Interviewer: A cysteine in a target loop offers its backbone to the binder at this site. The protein is a nucleotidyltransferase from Bacillales, possibly just one domain, and the binder is a 78-residue minibinder.

Target: MLLDEIEKDKDNILDIFDRYGASNVRIMGSVSKREETELSDIDFVVTLYKLPDGKSDLVRYMGLLKDLESYFKRNIDLADEEQICTMYRKALSEAYHLER

Starting binder: MSVQDIIEELRELIKEEGLYSQFLVILAKEIKDRHKAGISLEAIRAELPDMIYYAKKKQKYQEPDPRPFTKEELAILN

A model of the two together, with the target as the first chain:
């Protein structure tokens, strides 16, 4: 299952997030439940560090998401925990935590 | 073509794609910053589809920002 492969390579994966100032990496959705297919997205939620003027969280988001898509060769969905809709808060509370 | 032409194209894409208004200011500022950094207008314009794609993905999990644009933000757009 994909979680086992992610855990096996988690230091390299977490290094991708670190390059973009993304921390507290969690996985939601079918992958977190071990119900994924070969076509399933990987749904990440992170805390993104924001610059004081609010600039560039989209630019960091773009770079991070592009590198994740390149690494996994899959569609990646990525949410910023501090901006996430309240409708996702319960799913977030059940997320798989990816930690060093 | 001018940087303002690209910002008007962005404004139309934001409207057409149903993106929240906060993305207009964020992306317009990025466009202007890239132009000031010496990136050609043609290269900036070519990146608009990617900017829209990633903004749509980010918006999926976000709420709209209800705050009105500040005078500084309005200046970025004009």
């Amino acid at each position: 299952m994909l979680l086992d492969e992610i855990e096996k390579d988690k230091d390299n994966i977490l290094d991708i997030f670190d390059r973009y100032g993304a921390s507290n990496v969690r996985i939601m959705g079918s992958v977190s439940k071990r119900e994924e297919t070969e076509l399933s997205d990987i749904d990440f939620v992170v805390t993104l560090y924001k610059l004081p003027d609010g600039k560039s969280d989209l630019v960091r988001y773009m770079g991070l998401l592009k590198d994740l898509e390149s690494y996994f060769k899959r569609n990646i969905d990525l949410a910023d925990e501090e901006q996430i809709c309240t409708m996702y808060r319960k799913a977030l509370s059940e997320a798989y935590h990816l930690e060093r | 073509m001018s940087v303002q032409d690209i910002i008007e194209e962005l404004r139309e894409l934001i409207k057409e794609e149903g993106l929240y208004s906060q993305f207009l200011v964020i992306l317009a500022k990025e466009i202007k910053d890239r132009h000031k950094a010496g990136i050609s207008l043609e290269a900036i314009r070519a990146e608009l589809p990617d900017m829209i794609y990633y903004a749509k993905k980010k918006q999926k999990y976000q709420e709209p920002d209800p705050r009105p644009f500040t005078k500084e933000e309005l200046a970025i757009l004009n």

How do they meet?

Designer: All the structures and binding effects here come from computation, with nothing measured. That cysteine, C85, forms a backbone hydrogen bond with binder Y61, which lies against target D77, L78, A79 and Y88. The binder's second and third helices cover target L58, M62 and L65, while binder K57 reaches target E69, N75, I76 and D77. Both chains have a Y61, so I'll specify which.

Interviewer: Every mutation is in the binder, and each mutant is compared with the parent, the best design so far. What does I26A do?

Designer: It gives a better predicted binder and becomes the parent. On the second helix, alanine still touches target L58 as isoleucine did, and binder Y54 gains a hydrogen bond to target E69. The smaller side chain may let the helices settle more comfortably.

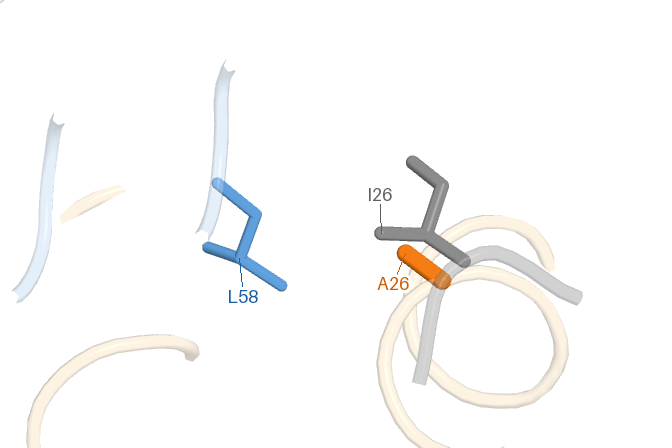
Binder I26A beside target L58, with the old side chain gray, the new one orange and target residues blue. Throughout, dashed lines are the polar contacts of just the one model drawn; the text goes by what most predictions agree on, which may be fewer bonds.

Interviewer: What about E30V, Y61E and E63L together?

Designer: Computed binding goes down sharply, and no reliable complex emerges. In the parent, binder E30 touches target V59, E63 touches target C85, and binder Y61 hydrogen bonds to target D43 besides its other contacts. Putting glutamate near target D43 and D77 could be repulsive, though the three mutations can't be separated.

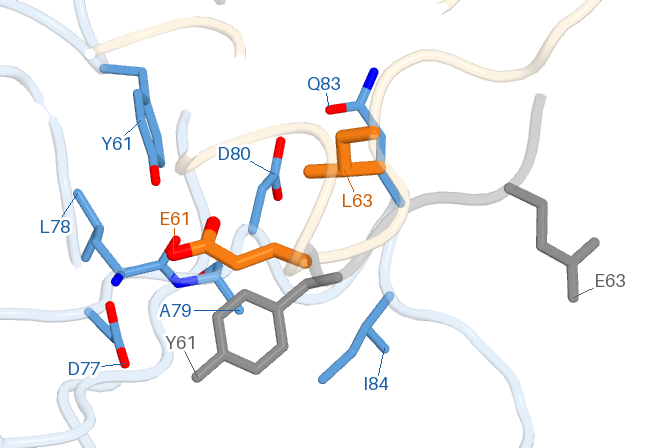
Y61E and E63L laid onto the parent's pose, with target Y61, D77 to D80, Q83 and I84.

Interviewer: And R34K with E63Q?

Designer: The pair is predicted to be tolerated, with no real change, so the parent stays. Binder position 34 loses a faint contact with target M62. In the binder's loop, Q63 keeps target C85 and adds hydrogen bonds to the backbones of target Q83 and T86. Binder Y61 meanwhile trades target D77 and L78 for M28, perhaps offsetting that gain.

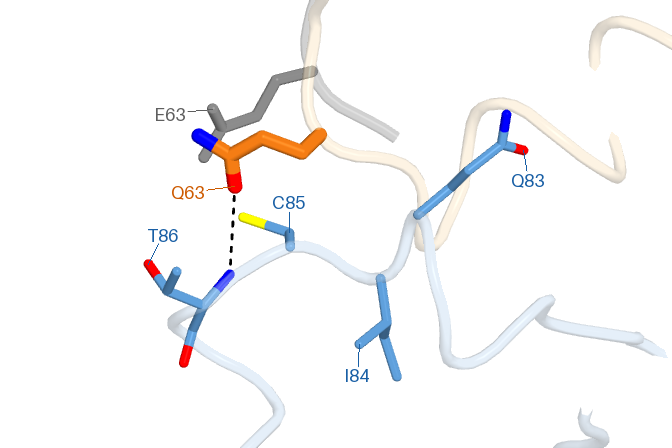
E63Q beside target Q83, I84, C85 and T86.

Interviewer: How does D50N, M51F and K58V fare?

Designer: That mutant is inferior by the score. All three lie on the third helix. N50 loses a marginal contact with target K66, and F51 rests against target M62. V58 still meets target L58 and Y61 but lacks the hydrogen bonds lysine made to target Y61 and Q83. Losing those is a plausible cost, though it isn't isolated.

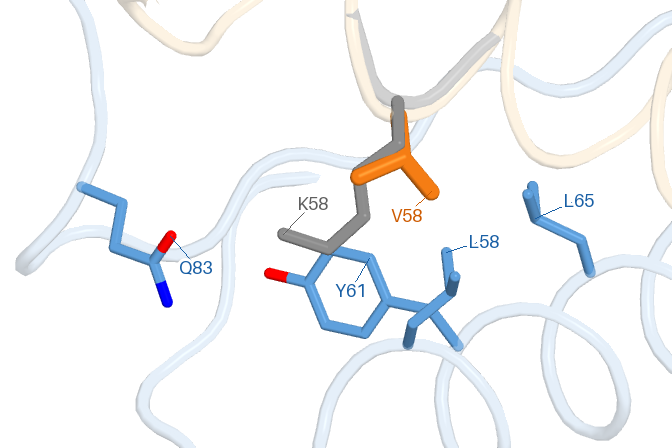
K58V with target L58, Y61, L65 and Q83.

Interviewer: What happens with Y54Q and Y61L?

Designer: They are predicted to be severely damaging, leaving the binder without a dependable placement. Binder Y54 had covered target M62, L65 and K66 and bonded to E69. At binder position 61, leucine keeps some hydrophobic bulk but has neither the flat ring nor the hydroxyl. Either loss could matter.

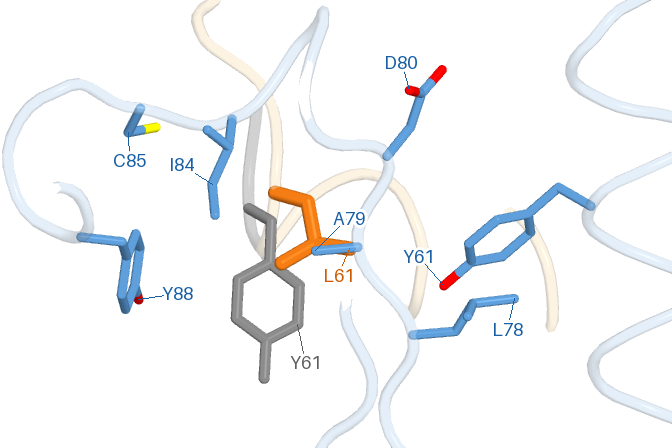
Y61L laid onto the parent's pose, with target Y61, L78 to D80, I84, C85 and Y88.

Interviewer: And Y54R with Y61V at the same positions?

Designer: This is a far poorer predicted binder, again with no trustworthy pose. Arginine could in principle pair with target E69, but valine is probably too short to span the surface from target D77 to Y88 as tyrosine does.

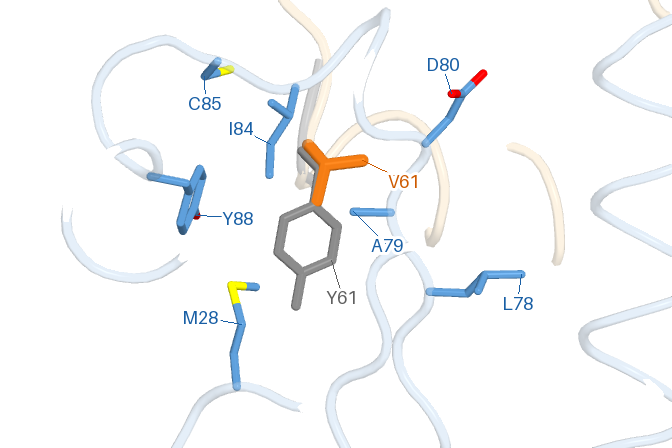
Y61V laid onto the parent's pose, with target M28, L78 to D80, I84, C85 and Y88.

Interviewer: Take R34S, Y53F and Y61I.

Designer: These are expected to reduce affinity greatly. S34 makes no lasting contact, and F53 lacks the hydroxyl that bonded to target E69. Binder I61 touches only target Y61 and A79, giving up the bonds to D43 and C85. Binder K57 also switches its salt bridge from target D77 to E69. Every mutant replacing binder Y61 has fallen steeply, which suggests it is an anchor, although it never changes alone.

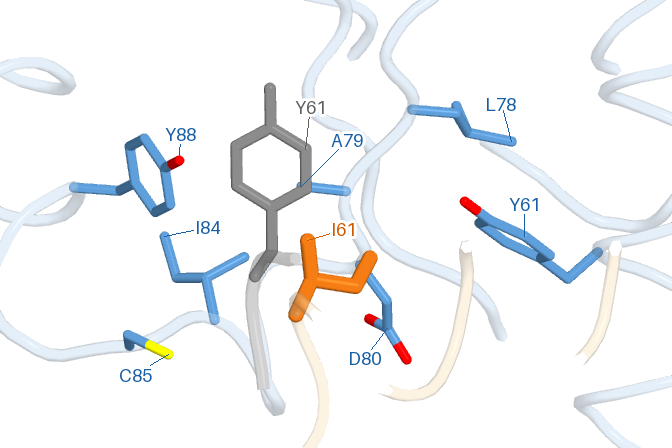
Y61I with target Y61, L78 to D80, I84, C85 and Y88.

Interviewer: What comes of A26M, M51I and K60R?

Designer: Computed binding goes down. On the third helix, R60 keeps lysine's salt bridge to target D77 and adds one to D41, while I51 leans on target M62. However, M26 only grazes target L58, binder F23 loses that leucine, and binder Y53 loses its bond to target E69. Renewed bulk at position 26 may be disturbing the fit.

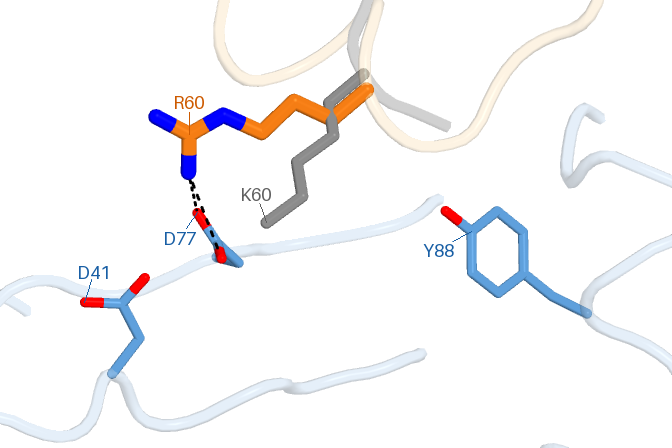
K60R with target D41, D77 and Y88.

Interviewer: And K60N alone?

Designer: It comes out level by the score, and the parent is retained. Asparagine gives up the salt bridge to target D77 and just brushes target Y88. That bridge therefore looks dispensable, perhaps because binder K57 also pairs with D77.

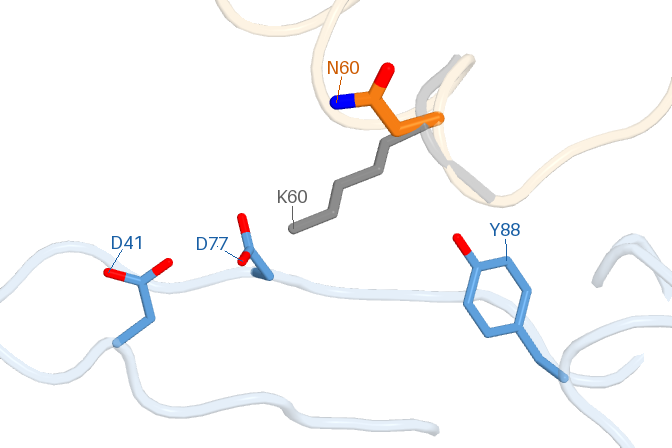
K60N with target D41, D77 and Y88.

Interviewer: What about E30R, K57M and K60E?

Designer: The combination is predicted to be highly damaging, and no convincing complex forms. Methionine can't reproduce binder K57's hydrogen bonds to target N75 and the I76 backbone, or its salt bridge to D77. E60 then puts a negative charge near that same aspartate. Removing both lysines probably matters, though E30R, beside target V59, may contribute.

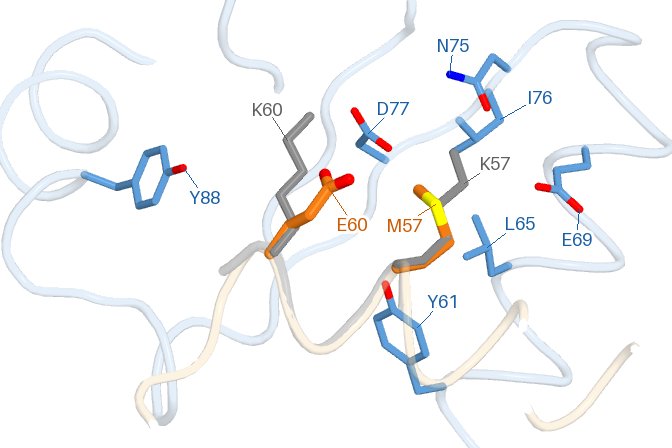
K57M and K60E laid onto the parent's pose, with target Y61, L65, E69, N75 to D77 and Y88.

Interviewer: How does M51V do by itself?

Designer: It makes a much poorer predicted binder. Valine sits against target M62, which methionine hardly reached, so the contacts don't explain the drop. Valine's branching suits helices poorly, but that would not account for the earlier mutant with phenylalanine here.

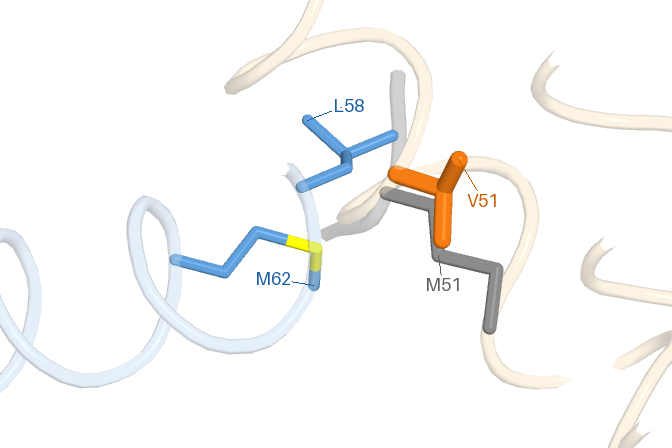
M51V beside target L58 and M62.

Interviewer: What do A26D and Y54S give?

Designer: They are expected to enhance affinity, and both are carried forward. D26 touches target S56 as well as L58. S54 keeps only target M62 from tyrosine's wider set of contacts. Around them, binder L27 and M51 settle onto M62, and binder E30 forms a salt bridge with target K55. Removing the ring may let the helices sit closer, though neither mutation can take sole credit.

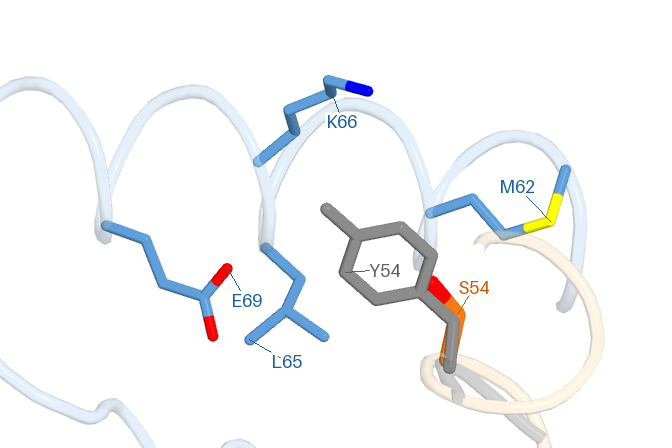
Y54S with target M62, L65, K66 and E69.

Interviewer: On that parent, what about L27Q, S54M and K60F?

Designer: Computed binding goes down steeply, with no credible pose. Q27 puts a polar group where leucine covered target L58 and M62, M54 adds bulk next to M62, and F60 removes the bridge to target D77. Since K60N was tolerated, I suspect the lost bridge least.

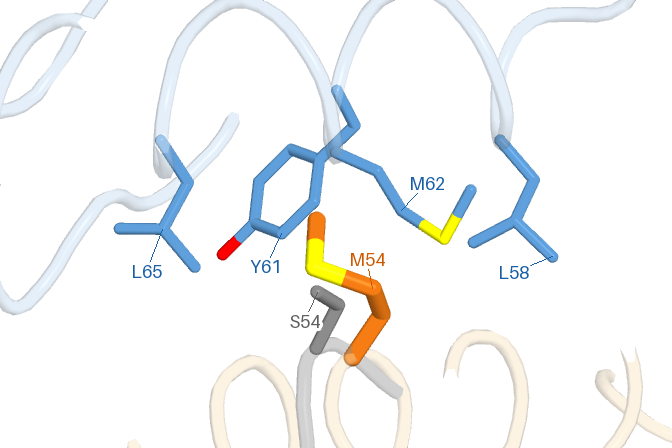
S54M with target L58, Y61, M62 and L65.

Interviewer: And S54M paired with D50Y?

Designer: That is far inferior by the score. M54 spreads over target L58, Y61, M62 and L65, while Y50 meets target M62 and K66, bonding to the latter's backbone. Yet binder F23 loses target L58, and D26 loses both S56 and L58. The larger side chains on the third helix seem to lever the second away.

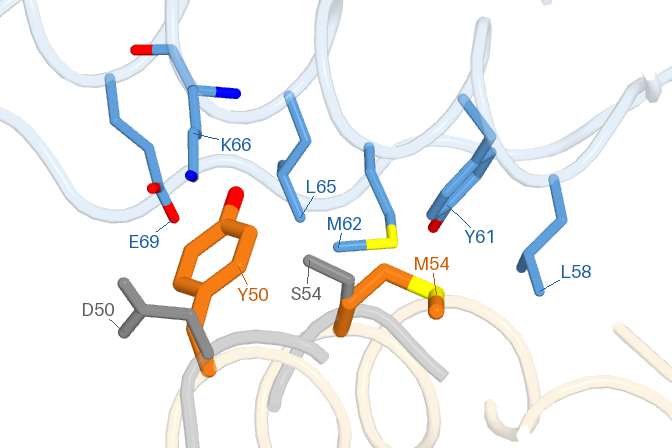
S54M and D50Y with target L58, Y61, M62, L65, K66 and E69.

Interviewer: How about Q22R, Q62T and P66K?

Designer: This set is predicted to be advantageous and forms the new parent. Binder positions 22 and 66 have no stable target contact before or after, and T62 in the loop touches target Q83 as glutamine did. Binder K60 even loses its bridge to target D77. The contacts leave the gain unexplained, though the added positive charge might suit this acidic target.

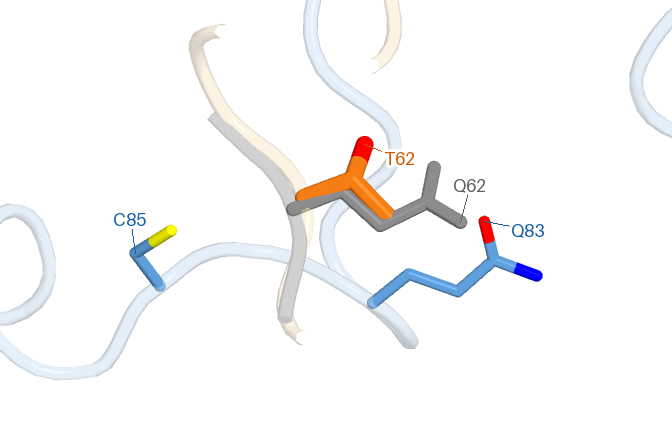
Q62T beside target Q83 and C85.

Interviewer: What does D26V do?

Designer: It is expected to reduce affinity substantially. Valine keeps target L58 but loses S56. Binder L27 comes off target M62 and binder A55 off L58, although K60 regains its bridge to target D77. Alanine also outdid isoleucine here, so a branched hydrophobic side chain seems to fit badly.

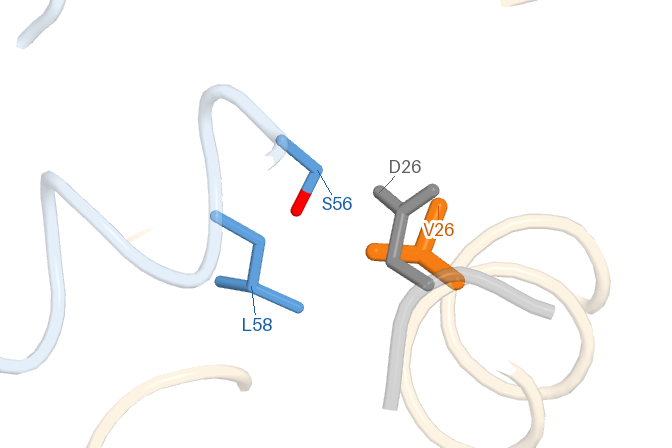
D26V beside target S56 and L58.

Interviewer: And S54Y with T62F?

Designer: The result is a far poorer predicted binder. F62 touches target Q83 as threonine did, and Y54 covers target Y61, M62 and L65. Binder F23 and D26 lose their hold on the target, just as with D50Y and S54M. That repetition points to bulk at position 54, without excluding an effect of F62.

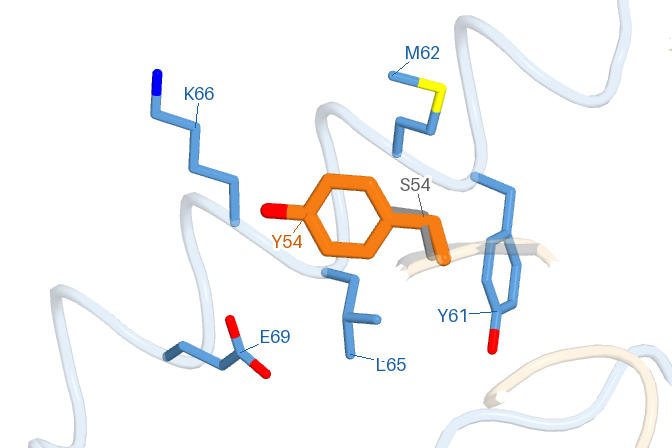
S54Y with target Y61, M62, L65, K66 and E69.

Interviewer: Which design is best overall?

Designer: The parent carrying Q22R, I26D, Y54S, Q62T and P66K. It is a far better predicted binder than the start, with a confidently modelled interface.

Its sequence: MSVQDIIEELRELIKEEGLYSRFLVDLAKEIKDRHKAGISLEAIRAELPDMIYSAKKKQKYTEPDKRPFTKEELAILN

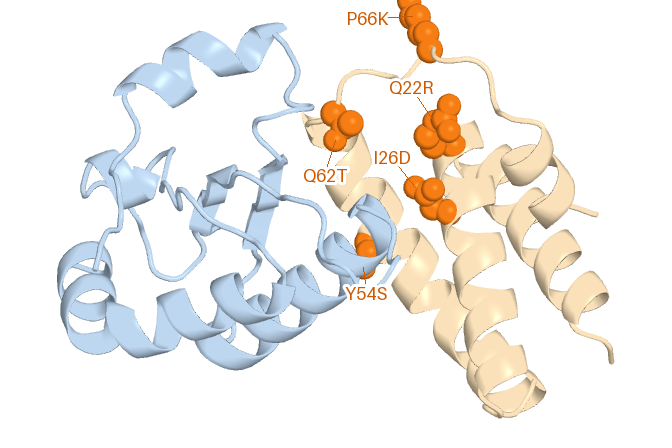
The whole final complex, with the target pale blue, the binder pale orange and side chains that differ from the start as orange spheres.

Interviewer: So what does this target want from a binder?

Designer: The predictions favor a tyrosine at binder position 61, lying on target D77, A79 and Y88, with a backbone bond to C85. They favor keeping lysine at 57 for target N75, I76 and D77, lysine at 58 for target Y61 and Q83, and tyrosine at 53 for target E69, though those positions only changed in combinations.

Over target L58 and M62, they favor binder F23, L27, M51 and A55 as the hydrophobic surface, with small side chains alongside: aspartate at 26 and serine at 54. Binder E30 pairs with target K55, while positions 60 and 63 allow some polar substitutions.

The changes to avoid are valine at 26 or 51, bulk at 54 once D26 is present, loss of the ring at 61, and acidic replacements facing target D77. Extra contacts at one position appear to be a poor trade when they pull the second helix off target L58.